# Shaping a nanobody against a DUF6894 family protein

Our target is a DUF6894 family protein from Qipengyuania, or possibly one domain of it. The site we are looking at spans a loop rich in acidic residues, part of a strand and a helical stretch.

Here is the target: MDTSMPRYFFDLHDNFTETDDLGTELLDDPAARIAAVQFAGEVLKNEPEILEVGTLQIDARDTEGNILFTVDIRLKDRR

And here is the starting binder, a nanobody: DVQLQASGGGSVQAGGSLRLSCVASQNRSSIEIRGWYRQVPGSQRERVALISGDRTYFAGSVEGRFTISRDNAKNSIYLQMNNLKPEDSAVYYCRAFGGGLYWGQGTQVTVSS

Everything I say about structures and binding comes from computed predictions, not measurements. Numbering is sequential along each chain, with no antibody scheme. Each step mutates the best design so far, the incumbent, and only improvements carry forward.

## CDR2 and its neighbors

We begin with Leu50Tyr in the binder's CDR2, which is predicted to strongly disfavor binding. Leu50 rests against target Phe16, whereas the tyrosine variant cannot be placed reliably on the target. Perhaps the ring is too bulky here.

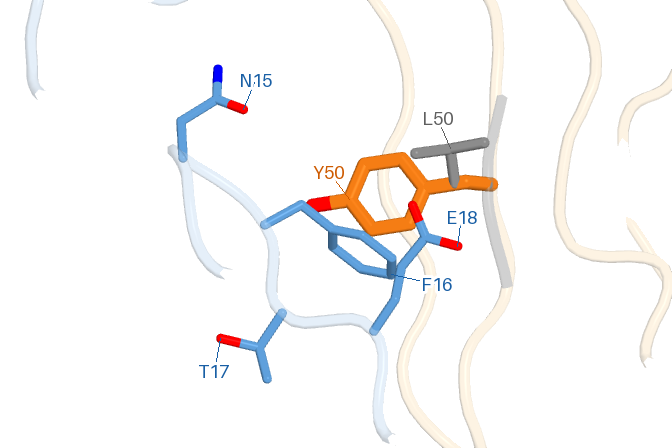
Leu50Tyr overlaid on the incumbent's pose, with the old side chain gray, the new one orange, and target Asn15 through Glu18 blue. These views use one predicted model apiece and draw its polar contacts as dashes; a bond that most other predictions lack is treated as absent in the text.

Consider Arg34Tyr with Leu101Phe, which makes modelled binding far worse. Binder Arg34 forms a salt bridge with target Glu18, while binder Leu101 lies against target Phe39, Glu42 and Val43. No dependable pose emerges after the change, and this step cannot divide the blame.

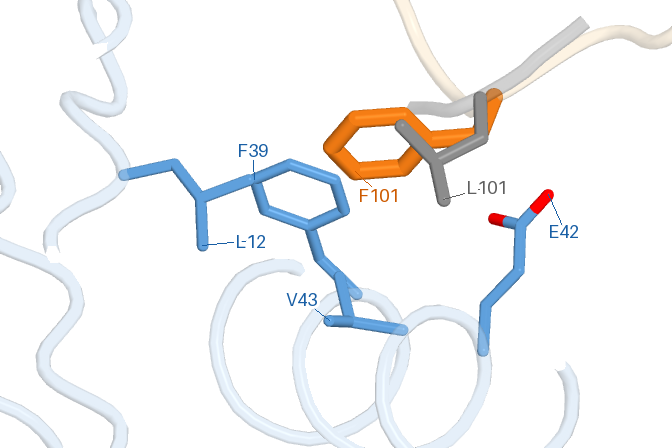
Leu101Phe overlaid on the incumbent's pose, near target Leu12, Phe39, Glu42 and Val43.

With Ile51Asp in place, the binder is expected to bind far worse. Ile51 only grazes target Phe16, yet the variant has no convincing pose. This position usually faces a nanobody's core, so a buried charge may disturb the fold.

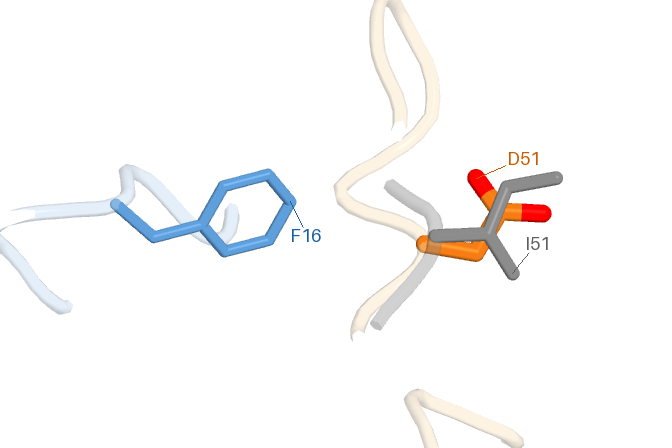
Ile51Asp overlaid on the incumbent's pose, near target Phe16.

Pairing Ser30Leu with Leu50Tyr strongly disfavors predicted binding. Binder Ser30 hardly reaches target Leu22, and the variant's placement is again uncertain. Leu50Tyr does this alone, so we learn little about position 30.

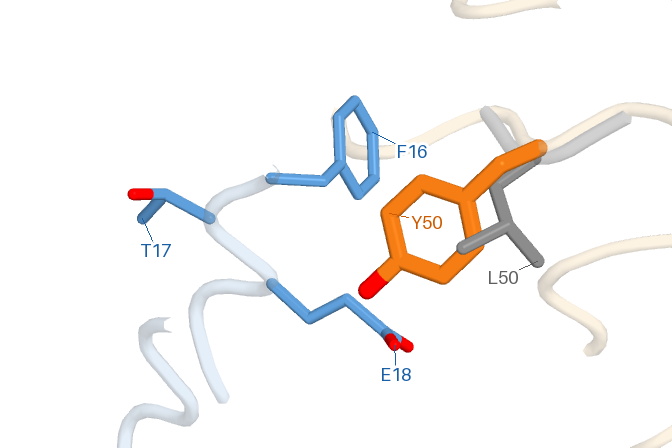
Leu50Tyr overlaid on the incumbent's pose, near target Phe16, Thr17 and Glu18.

## CDR3 and CDR1 at the acidic loop

Now take Phe97Arg in CDR3, which improves modelled binding. The phenylalanine lies against target Asp20 and Phe39. Arginine keeps that packing and adds salt bridges to target Glu18 and Asp20, plus a hydrogen bond to the target's Phe10 backbone. Its long stem and positive tip seem to suit a spot both aromatic and acidic. This becomes the incumbent.

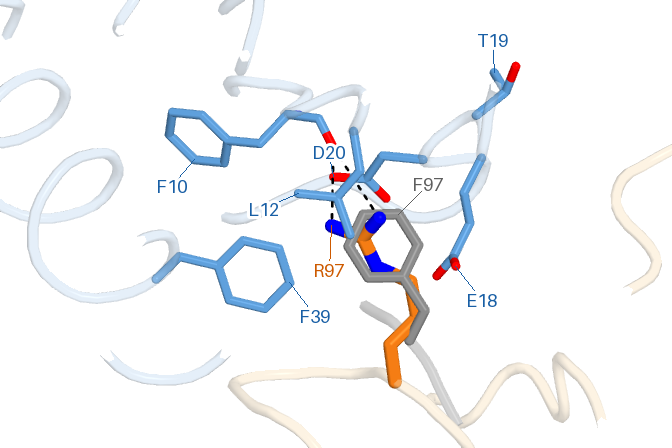
Phe97Arg among target Phe10, Glu18, Asp20 and Phe39.

With Arg97Tyr, we expect far weaker binding. Tyrosine retains the hydrogen bond to target Phe10 and the packing against Asp20 and Phe39, but gives up the salt bridges. That points to charge as arginine's advantage over both aromatics.

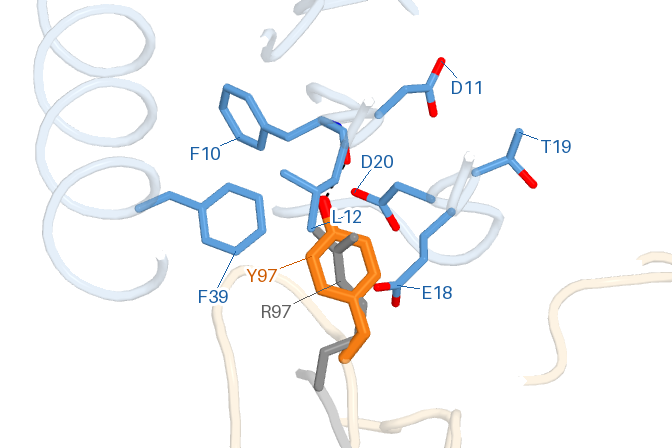
Arg97Tyr among target Phe10, Glu18, Asp20 and Phe39.

Glu32Gln in CDR1, together with Gly100His in CDR3, favors predicted binding. Binder Glu32 holds a negative charge near target Asp20 and Asp21. Glutamine removes that charge, keeps the hydrogen bond to Asp21's backbone and adds one to Asp20. Meanwhile, the histidine packs and hydrogen-bonds with target Glu42, which glycine scarcely reaches. Either mutation could be responsible, and both join the incumbent.

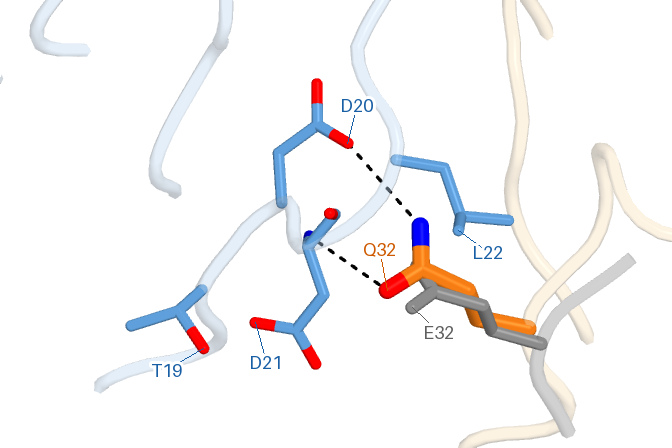
Glu32Gln beside target Thr19, Asp20, Asp21 and Leu22.

## Around target Phe16 and Glu18

Consider Leu50Met, which leaves modelled binding about the same. Methionine leans on target Phe16 just as leucine does, so a flexible hydrophobic chain appears acceptable where tyrosine is not. The incumbent keeps leucine.

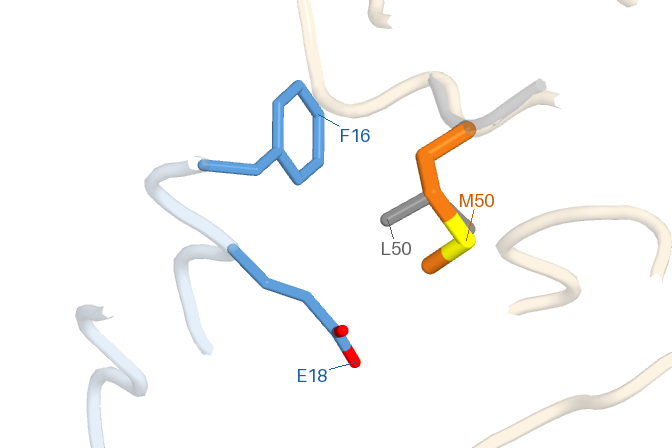
Leu50Met beside target Phe16 and Glu18.

With Arg34Asn and Ile51Thr in place, the binder is expected to bind about equally well. In the incumbent, Arg34 touches target Glu18, hydrogen-bonds to the Thr19 backbone and now forms its salt bridge with Asp21. Asparagine trades these for a hydrogen bond to Glu18, while threonine, like isoleucine, only brushes target Phe16. The salt bridge looks dispensable, unless threonine somehow compensates. Neither mutation is kept.

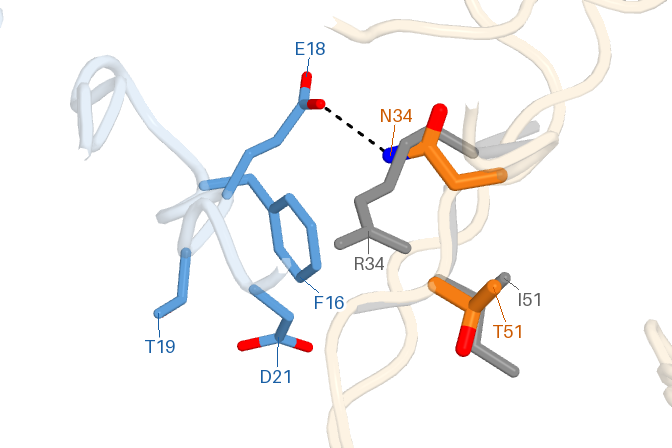
Arg34Asn and Ile51Thr with target Phe16, Glu18, Thr19 and Asp21.

Arg34Tyr, this time alone, strongly disfavors predicted binding. Tyrosine still touches target Glu18 but loses the links to Thr19 and Asp21. The asparagine variant loses those too, at no evident cost, so I suspect the ring's bulk, or its lack of a replacement hydrogen bond.

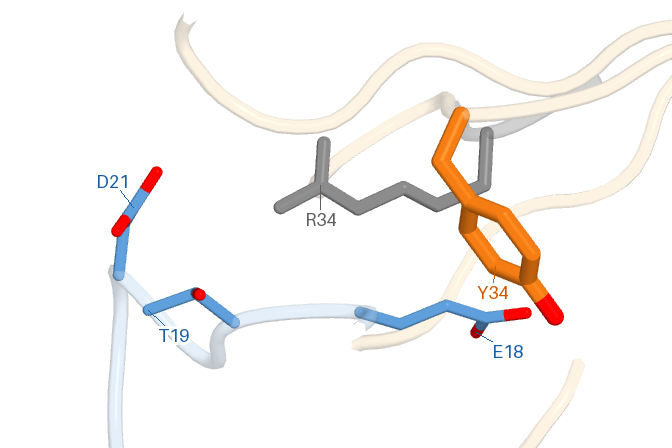
Arg34Tyr beside target Glu18, Thr19 and Asp21.

Take Leu50Tyr on the current incumbent, where it makes modelled binding far worse. Leucine's contact with target Phe16 once more gives way to a complex with no trustworthy arrangement. The gains elsewhere do not rescue it.

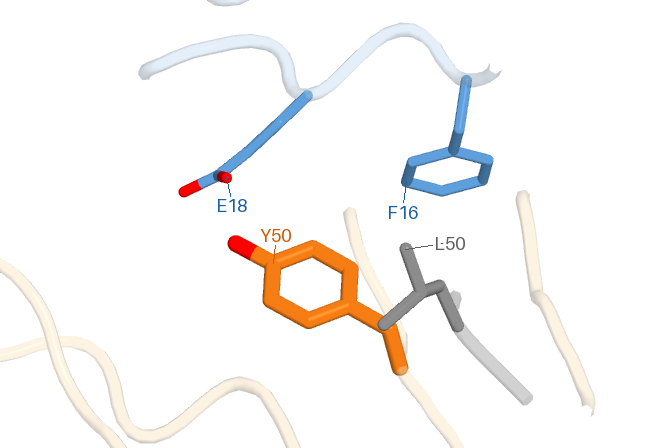
Leu50Tyr beside target Phe16 and Glu18.

With Ile51Leu, the binder is predicted to bind worse. Both side chains merely skim target Phe16, so direct contacts explain little. Isoleucine and the tolerated threonine both branch at the beta carbon, unlike leucine and aspartate, and that shape may support CDR2.

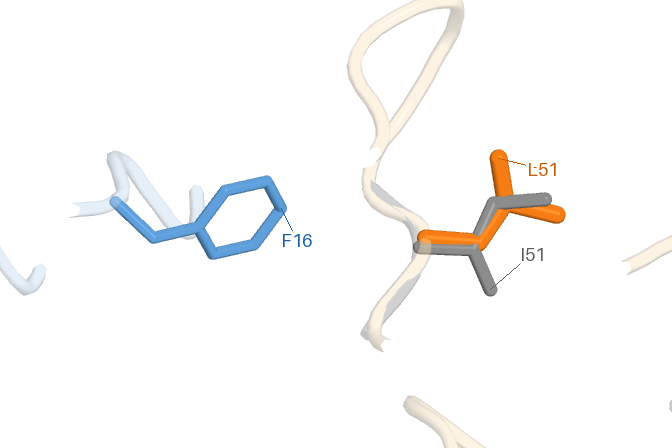
Ile51Leu near target Phe16.

## The CDR3 tip and the CDR2 edge

Gly98Asn in CDR3 favors predicted binding. Glycine has a glancing contact with target Phe39, and asparagine equally faint ones with target Gly23 and Thr24. Binder Trp103 even loses a hydrogen bond to target Asn46. The contacts do not explain the gain, but Asn98 joins the incumbent.

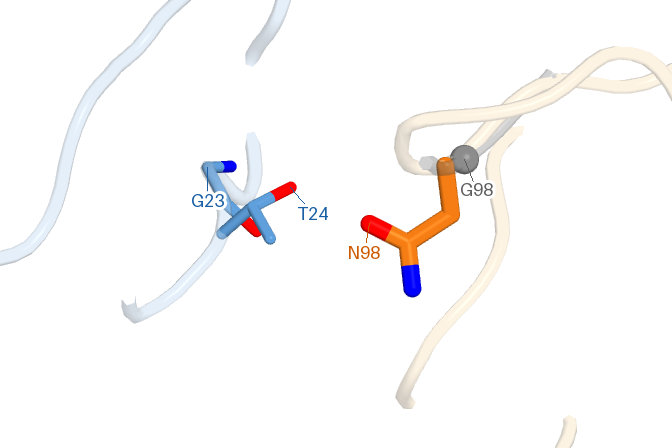
Gly98Asn near target Gly23 and Thr24.

Consider Arg55Ile in CDR2, which sharply worsens modelled binding. Arginine lies along target Phe16 and Thr17 and hydrogen-bonds to the Thr17 backbone. Isoleucine keeps only the Phe16 contact, suggesting that reach and a polar tip matter here.

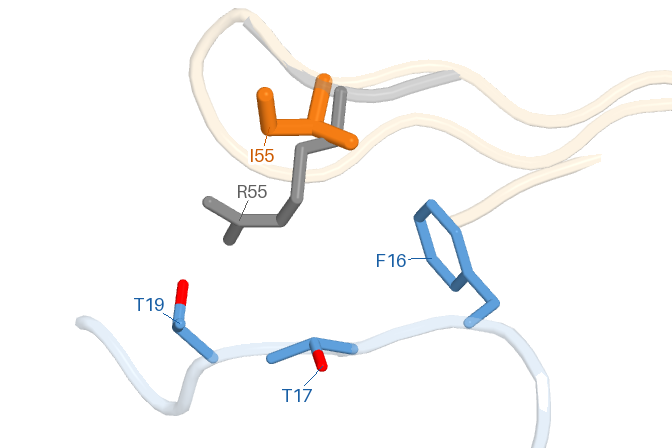
Arg55Ile beside target Phe16, Thr17 and Thr19.

With Gly99Ile in CDR3, we expect better binding. Glycine hardly engages the target, whereas isoleucine settles against target Phe10 and Thr24, plausibly covering unused nonpolar surface. Binder Leu101 also gains contact with target Asn46, and binder Trp103 recovers its hydrogen bond there. The design advances even though binder Arg97 loses its salt bridge to target Asp20, and it becomes the incumbent.

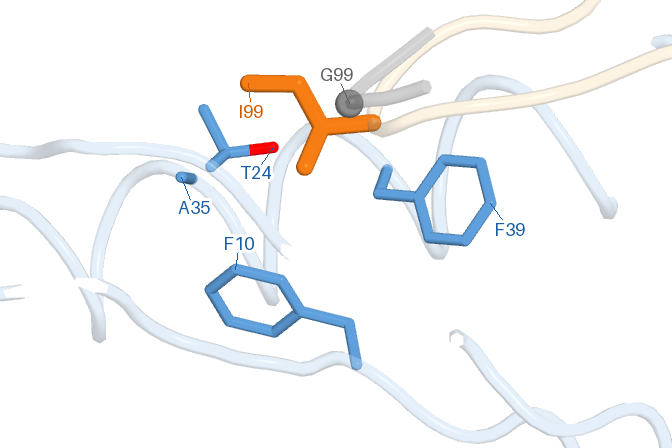
Gly99Ile among target Phe10, Thr24, Ala35 and Phe39.

Ser52Gln with Tyr57His, both in CDR2, disfavors predicted binding. Histidine preserves tyrosine's packing against target Phe16. Glutamine keeps serine's contacts and adds a hydrogen bond to target Asp21, but binder Gln32 loses its hydrogen bonds to target Asp20 and Asp21. The two glutamines may be competing for one stretch of loop.

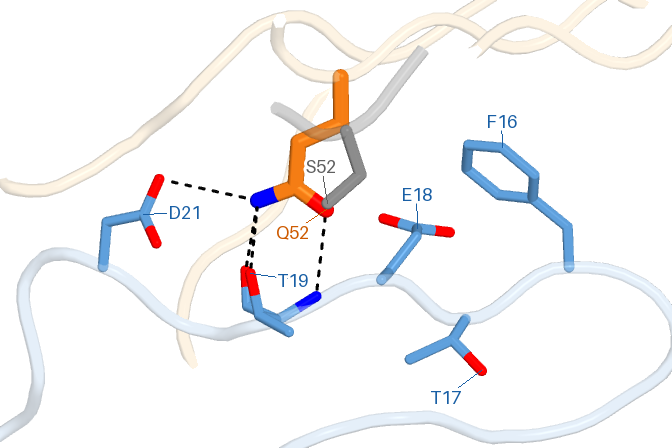
Ser52Gln beside target Phe16, Glu18, Thr19 and Asp21.

Now take Tyr57His alone, which leaves modelled binding about the same. Either ring rests against target Phe16, and the incumbent keeps tyrosine. This implicates Ser52Gln in the previous step's loss, by itself or in combination.

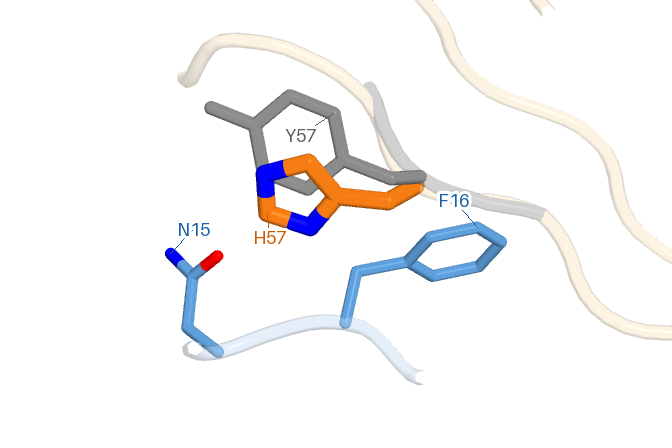
Tyr57His beside target Asn15 and Phe16.

## The whole interface

The best design overall carries Glu32Gln, Phe97Arg, Gly98Asn, Gly99Ile and Gly100His. It is predicted to bind far better than the starting nanobody, and its interface is modelled with confidence.

Here is its sequence: DVQLQASGGGSVQAGGSLRLSCVASQNRSSIQIRGWYRQVPGSQRERVALISGDRTYFAGSVEGRFTISRDNAKNSIYLQMNNLKPEDSAVYYCRARNIHLYWGQGTQVTVSS

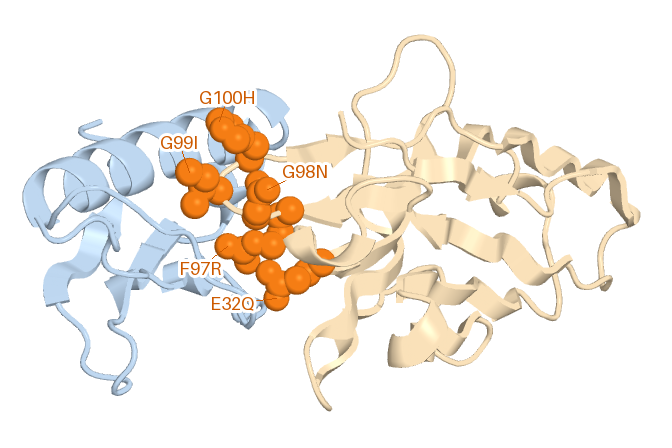
The final complex, with the target pale blue, the binder pale orange, and side chains that differ from the start as orange spheres.

So what does this target want? At its acidic loop, the predictions favor positive or neutral polar partners. Binder Arg95 and Arg97 pair with target Glu18, while binder Gln32, tested only alongside His100, hydrogen-bonds to target Asp20 and Asp21.

Further along CDR3, they favor asparagine at 98, for unclear reasons, and a hydrophobic side chain at 99 against target Phe10 and Thr24. Binder His100, Leu101 and Trp103 cover the target's helix, and framework Tyr37 and Arg47, never varied, hold target Glu47.

Around target Phe16, the predictions favor a binder with leucine or methionine at 50, a small serine at 52, a long arginine at 55, and tyrosine or histidine at 57, probably supported by a beta-branched residue at 51. They argue against tyrosine at 34 or 50, aspartate or leucine at 51, isoleucine at 55, and an aromatic ring in place of the charge at 97.